Biochemist: A single tyrosine stands among the greasy and acidic side chains of our site, on a plasmid stabilization protein from unclassified Acidobacteriota.

The target sequence: MTFRVELAKGAEADLEELYLWVVERAPRQGAAWFNGLEQAILSLDRHPERCPLAPESVDPERPVRVLHYGRARHVYRILFSIDNAEPVVYVLHVRRGAREALGSPTFRAGRSSET

The starting nanobody, numbered sequentially rather than by an antibody scheme: QLQLQESGPGLVKPSETLSLTCTVSGGSSPRDFLLASWIRQPPGKGLEWIGHINLYGYTNYNPSLENRVTISVDTSKNQFSLKLSSVTAADTAVYYCARGLFFFPMLLRFDYRGQGTLVTVSS

A model of the two together, with the target as the first chain:
Amino acid sequence: MTFRVELAKGAEADLEELYLWVVERAPRQGAAWFNGLEQAILSLDRHPERCPLAPESVDPERPVRVLHYGRARHVYRILFSIDNAEPVVYVLHVRRGAREALGSPTFRAGRSSET
Amino acid sequence: QLQLQESGPGLVKPSETLSLTCTVSGGSSPRDFLLASWIRQPPGKGLEWIGHINLYGYTNYNPSLENRVTISVDTSKNQFSLKLSSVTAADTAVYYCARGLFFFPMLLRFDYRGQGTLVTVSS
Repeated sequence: MTFRVELAKGAEADLEELYLWVVERAPRQGAAWFNGLEQAILSLDRHPERCPLAPESVDPERPVRVLHYGRARHVYRILFSIDNAEPVVYVLHVRRGAREALGSPTFRAGRSSET
Repeated sequence: QLQLQESGPGLVKPSETLSLTCTVSGGSSPRDFLLASWIRQPPGKGLEWIGHINLYGYTNYNPSLENRVTISVDTSKNQFSLKLSSVTAADTAVYYCARGLFFFPMLLRFDYRGQGTLVTVSS
């Protein structure tokens, strides 16, 4: 089954801000990195249930899943939901990954200076 | 609010270069050229993404067109341009300039788009 991949308004805003942030710092390499992020998002068109439930998934009737993109200190979490009836994947947010295990004390993850 | 307007010749001969300019107005800033994009719609077909350029000069082009396409930006004139070389009748389409956030058709969003201009490739 192939899903349409759609972006919620929150995800669109997250991606625009992230794009501007990365290309300002590294115009060529940042744009190339962002292409990979877009490819990761598009990969949710097939087998989106391969991705685990996110900690943000608090309503069992509206499961939220997470796809990770990036490496080491630059990991981003693509938060999405699945509607099997349409079929469609709704990308809800793109948030910087938590780094508590790597020495980051940010227990309540939010936007950092990198996003 | 941003407004985009395409301009350029409506008729181009085969083997020549199609050249279009998009003028951006409405209180523009450099960020209004975030992903200055060109798309086209051939008669009776869907939209086809041509490519984009960002405010720092990085380009990305549709692989099917990339050897014939050049997109450039002149922020001092609030303009960006498309050149498509070696045109054939298959390049006849309505051409749109747009501000896009993404460069894949499934994720492509056009917050701002021009009205479009028909370019016919004919002898």

Structural biologist: Every structure and binding effect here is inferred by computation, not measured. Each design makes replacements in the best binder so far, the reference.

Biochemist: What happens with L34M, F103P and L107F?

Structural biologist: Computed binding goes up greatly. The start has no reliable placement, but now M34 in CDR1 lies against target Y19 and L20. In CDR3, P103 meets target Y19 and F34, while F107 nestles among target V5, L7, E38, I41 and L42. An aromatic ring plausibly suits that mostly greasy patch, though the replacements share the credit. All three carry forward as the reference.

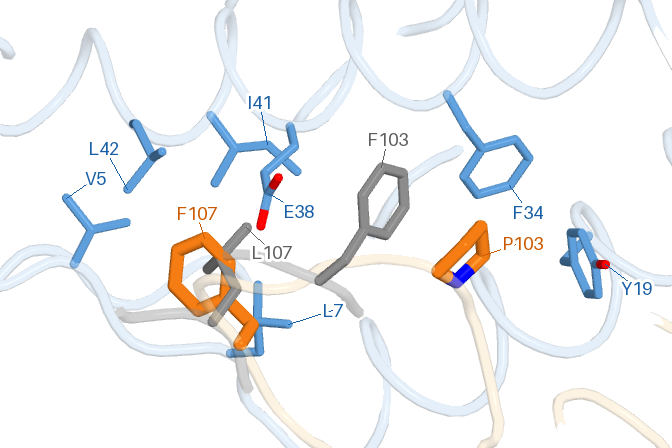
Binder L107F and F103P, old side chains gray and new orange, appear with target V5, L7, Y19, F34 and I41 in blue. Throughout, dashed lines are the polar contacts of just the one model drawn; the text follows the consensus of the predictions, so the two can differ.

Biochemist: What about L101E and F102W?

Structural biologist: They come out far behind, with no dependable pose. Binder L101 only grazes target E16 and Y19, and glutamate may be repelled by E16. Tryptophan may be too bulky where binder F102 fits against target L7, E12 and L15.

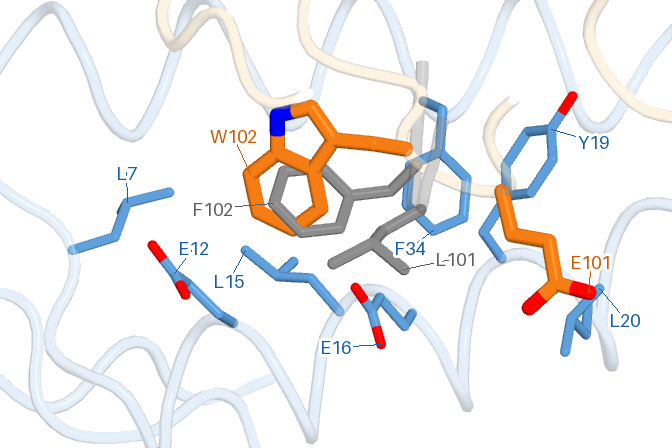
Binder F102W and L101E appear with target L7, L15, E16 and Y19.

Biochemist: And F104L with M106E?

Structural biologist: These are expected to reduce affinity sharply, and the placement becomes uncertain. Leucine probably underfills the space binder F104 occupies among target L15, F34, L37, E38 and I41. Binder M106 touches target L42 and E38, hydrogen-bonding to the latter through its backbone, so glutamate would bring two acids together.

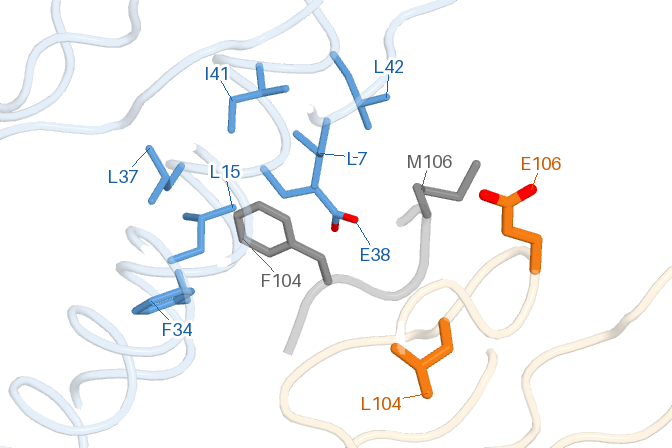
Binder F104L and M106E are overlaid on the reference pose, beside target F34, E38 and L42.

Biochemist: How do R31N, Y56Q and R109G fare?

Structural biologist: They are far inferior by the score, without a convincing pose. In the reference, R31 leans on target L20, Y56 covers target V23 and P27, and R109 forms a salt bridge with target E12. Glycine cannot supply that charge, and the amides offer less surface.

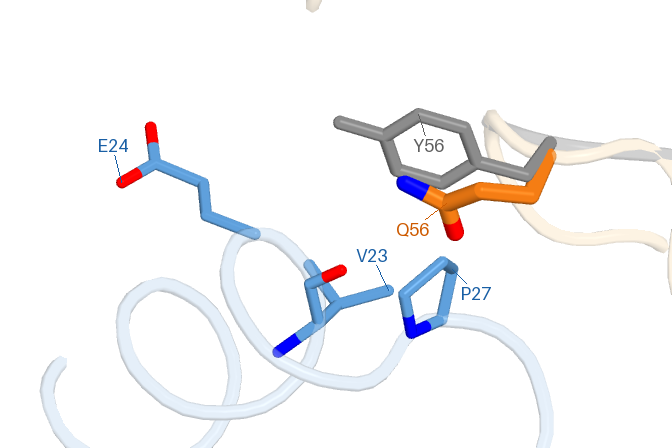
Binder Y56Q is overlaid on the reference pose, beside target V23, E24 and P27.

Biochemist: What do Y58I and F107Y do?

Structural biologist: Computed binding goes down. Binder I58 keeps target P27 but loses R28. Binder Y107 hydrogen-bonds to the backbone of target L7 but leaves V5, I41 and L42. New hydrogen bonds, including binder N54 to target Y19, apparently fail to repay the lost packing.

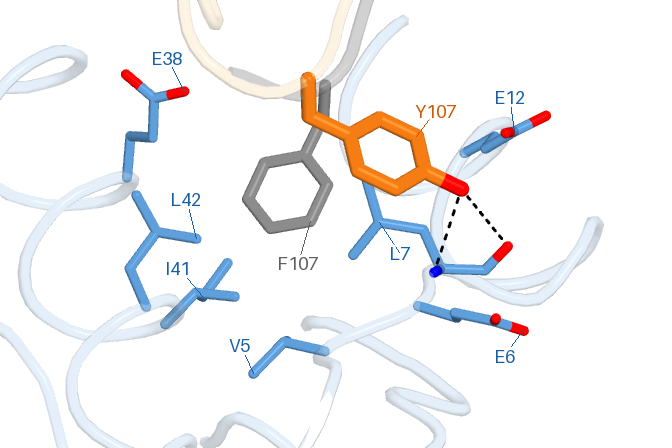
Binder F107Y appears with target V5, E6, L7, I41 and L42.

Biochemist: And F102H with R109V?

Structural biologist: The pair is predicted to be very harmful. Binder H102 keeps target L15 but loses L7 and E12, and uncharged V109 gives up the salt bridge to target E12. Either loss could matter.

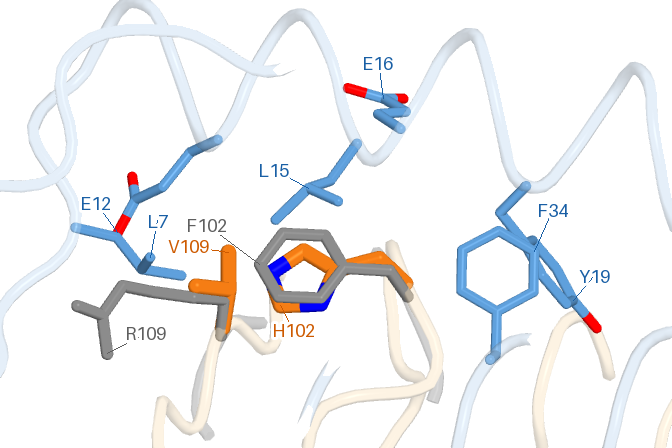
Binder F102H and R109V are drawn with target L7, E12 and L15.

Biochemist: What about P103F, F104M and M106G?

Structural biologist: They come out far behind, and no pose is trustworthy. Removing proline and adding glycine may loosen CDR3, while methionine lacks the flat ring that meets target F34 and I41.

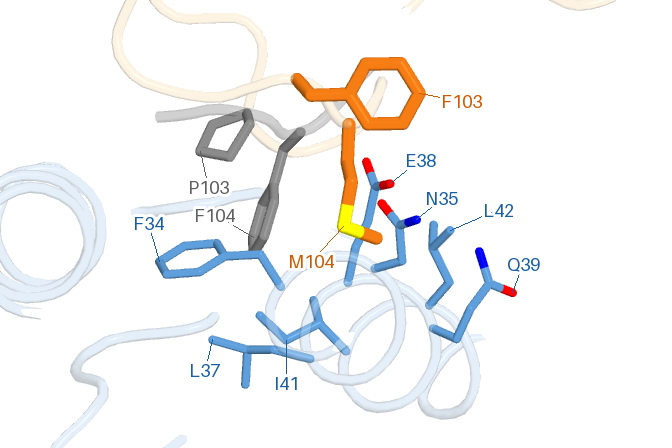
Binder F104M and P103F are overlaid on the reference pose, near target F34, E38 and I41.

Biochemist: How about M34V, L101K and F104H?

Structural biologist: Computed binding falls steeply, leaving the placement unresolved. Lysine might complement target E16, but histidine brings polarity into a greasy pocket, and valine has less reach toward target Y19 and L20.

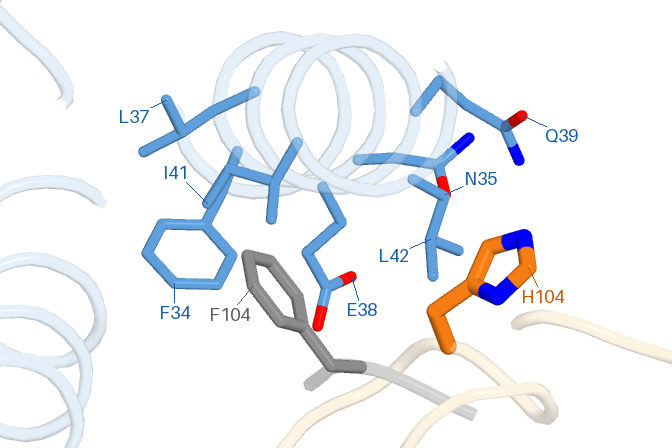
Binder F104H appears with target F34, L37, E38 and I41.

Biochemist: And Y56H with F102A?

Structural biologist: This design is much inferior by the score and lacks a reliable pose. Alanine removes the ring lying against target L7 and L15, and histidine may cover target V23 and P27 less well.

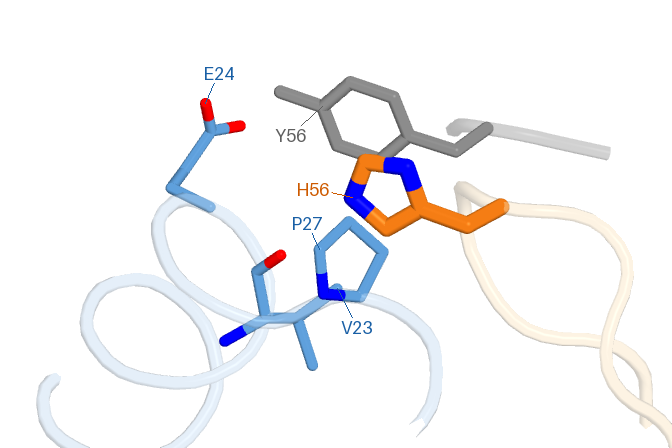
Binder Y56H is drawn beside target V23, E24 and P27.

Biochemist: What follows from L101H and P103V?

Structural biologist: They are expected to reduce affinity greatly, with no clear placement. Binder L101 makes little contact, so I suspect the loss of proline, which may shape the loop against target Y19 and F34.

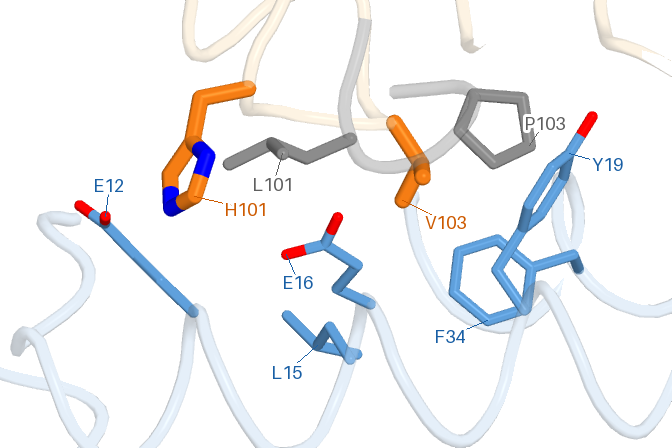
Binder P103V and L101H appear with target E16, Y19 and F34.

Biochemist: What about L35R, M106F and F107Y?

Structural biologist: They are predicted to be very harmful. Binder R35 keeps target Y19 and gains a salt bridge to target E38, but the pose shifts. Binder F106 moves to target R4, Y107 rests on target E6 and L7, and P103 loses target Y19 and F34. The new charge pair seems poor compensation.

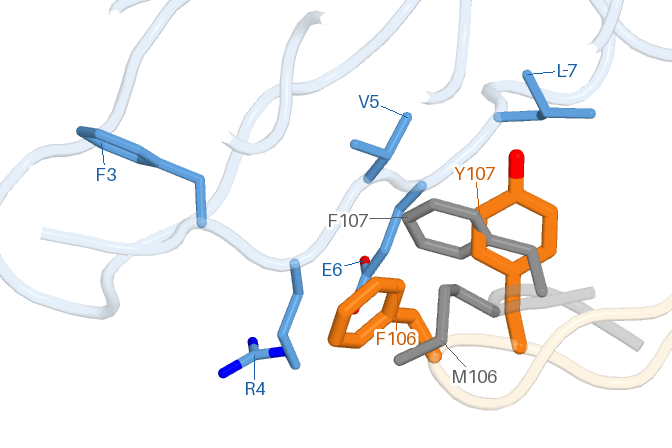
Binder F107Y and M106F appear near target R4, E6 and L7, with the old binder overlaid on the new pose.

Biochemist: And N54R with F104P?

Structural biologist: They come out far behind, without a settled pose. Proline cannot fill the pocket around target L15 and I41 as phenylalanine does, and arginine may be crowded where binder N54 skims target Y19, V23 and P27.

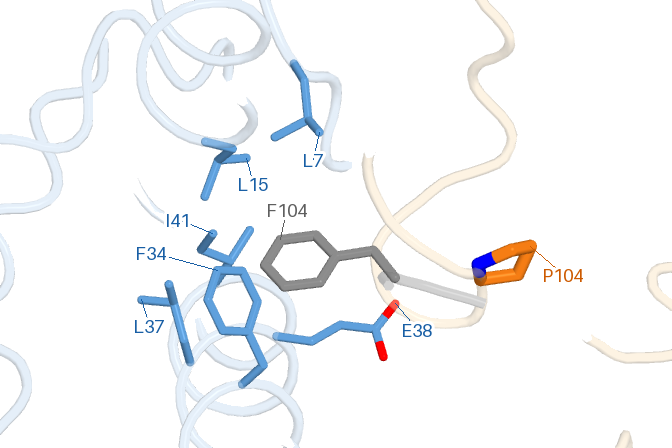
Binder F104P is overlaid on the reference pose, among target L15, F34 and I41.

Biochemist: How do F104H, F107M and R109K fare?

Structural biologist: Computed binding drops sharply, and the placement is doubtful. Lysine retains the charge that pairs with target E12, so losing both phenylalanines is the likelier cause.

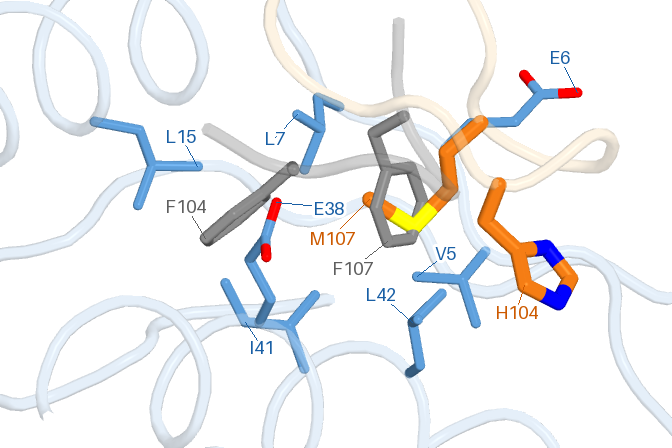
Binder F107M and F104H appear with target V5, L7, L15 and I41.

Biochemist: What about R31H and F104W?

Structural biologist: They are far inferior by the score. Binder H31 still touches target L20, and W104 keeps the pocket contacts while adding a hydrogen bond to the backbone of target F34. Binder M106 loses its packing against target E38, but the contacts hardly explain so large a drop.

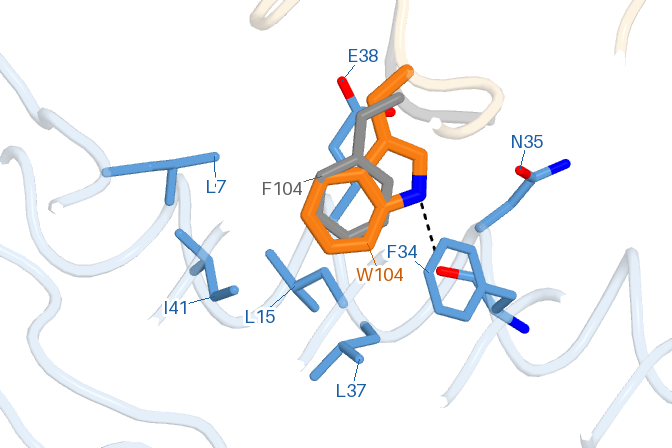
Binder F104W is drawn among target L15, F34, L37 and I41.

Biochemist: And Y58L, F104L and R109F?

Structural biologist: They are expected to reduce affinity substantially, and no credible pose emerges. Leucines replace the rings facing target P27 and F34, perhaps fitting less snugly, and phenylalanine cannot form the salt bridge with target E12.

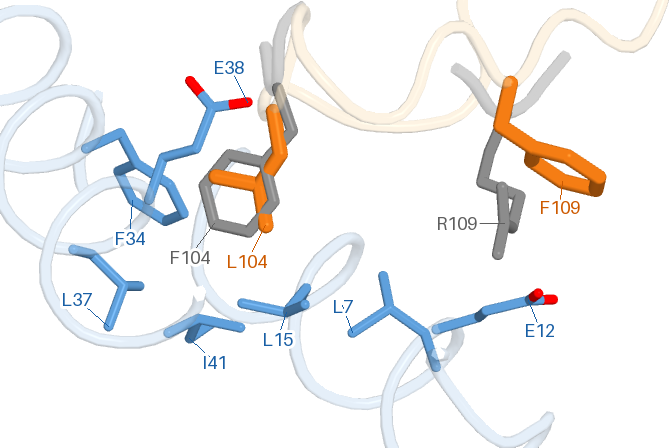
Binder F104L and R109F appear with target E12, L15 and F34.

Biochemist: What do P30I, M34L and M106G do?

Structural biologist: Computed binding goes down. Binder position 30 makes no lasting contact, and L34 still meets target Y19 and L20. Binder G106 keeps the backbone hydrogen bond but loses packing against target E38 and L42. Binder F107 also leaves target E38 and I41, and R31 leaves target L20, suggesting a looser interface.

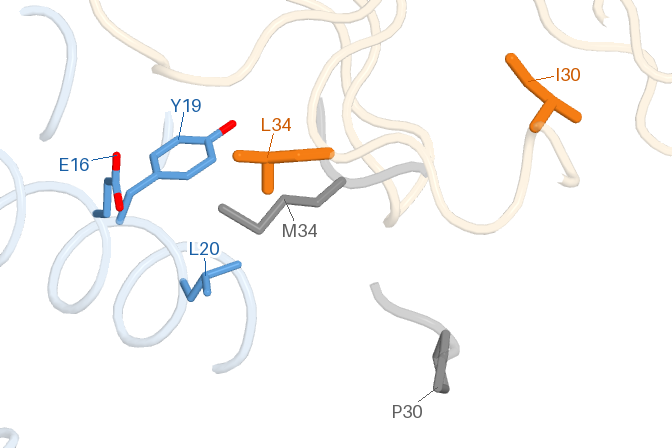
Binder M34L and P30I are drawn with target E16, Y19 and L20.

Biochemist: How about M34Y, Y56F and F104G?

Structural biologist: Together they are predicted to be very harmful, with the pose undetermined. Glycine would empty the pocket binder F104 fills, and tyrosine may crowd target Y19 and L20. The conservative Y56F cannot be judged separately.

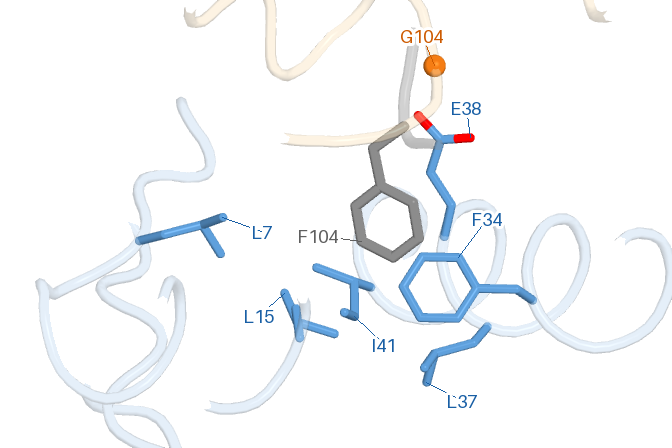
Binder F104G appears among target L15, F34, L37 and I41.

Biochemist: And P30K with A36L?

Structural biologist: They come out ahead in the prediction, and both enter the reference. Binder K30 only brushes target E24, and position 36 has no persistent contact before or after. Elsewhere, binder M34 gains target V23, and binder R99 forms a salt bridge with target E16. The benefit may be indirect, through loop positioning or added positive charge near an acidic helix.

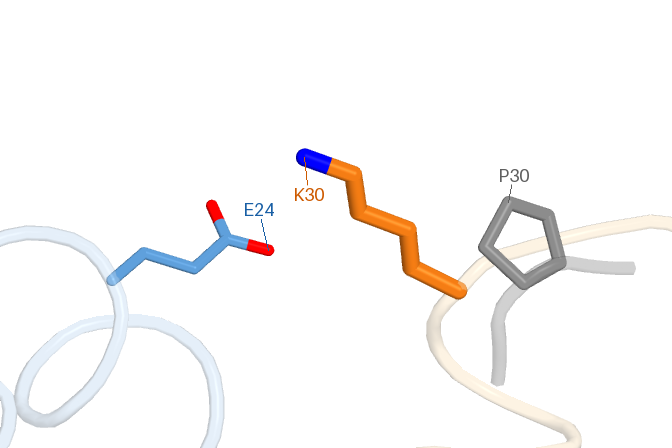
Binder P30K is drawn with target E24.

Biochemist: What about R31G, F102W and F107Y?

Structural biologist: They fall far behind the new reference in the prediction, with no dependable placement. Glycine removes the salt bridges binder R31 now makes with target E16 and E17, and both enlarged rings may fit poorly around target L7.

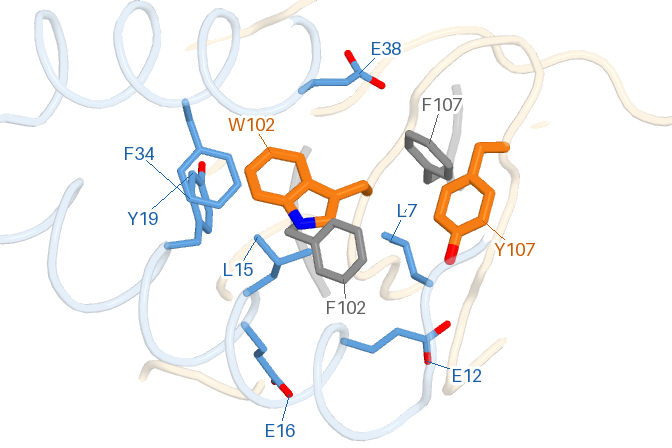
Binder F102W and F107Y are overlaid on the reference pose, near target L7, E12, L15 and E38.

Biochemist: Which design is best overall?

Structural biologist: The one carrying P30K, L34M, A36L, F103P and L107F, which together are expected to enhance affinity greatly over the start.

Its sequence: QLQLQESGPGLVKPSETLSLTCTVSGGSSKRDFMLLSWIRQPPGKGLEWIGHINLYGYTNYNPSLENRVTISVDTSKNQFSLKLSSVTAADTAVYYCARGLFPFPMFLRFDYRGQGTLVTVSS

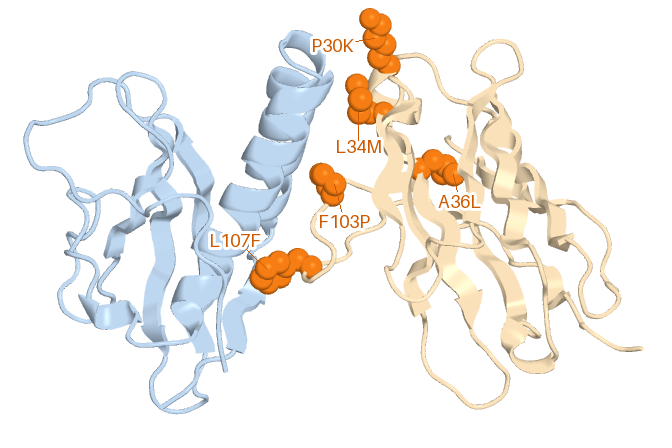
The whole complex shows the target in pale blue and the binder in pale orange, with side chains that differ from the start as orange spheres.

Biochemist: So what does this target want from a binder?

Structural biologist: The predictions favor a hydrophobic CDR3: phenylalanines at 102, 104 and 107, proline at 103 and methionine at 106, covering target L7, L15, F34, I41 and L42. Binder M34 and L35 add nonpolar contact with target Y19, which also hydrogen-bonds to binder N54, while binder Y56 and Y58 lay rings against target P27. Binder arginines 31, 99 and 109 complement target E12, E16 and E17.

The predictions disfavor designs that shrink or enlarge those phenylalanines, make them polar, remove that proline or the arginines at 31 and 109, or put acids beside target glutamates. Since replacements always come in groups, each positional preference is an inference, but preserving the packing fares better than trading it for an extra hydrogen bond or salt bridge.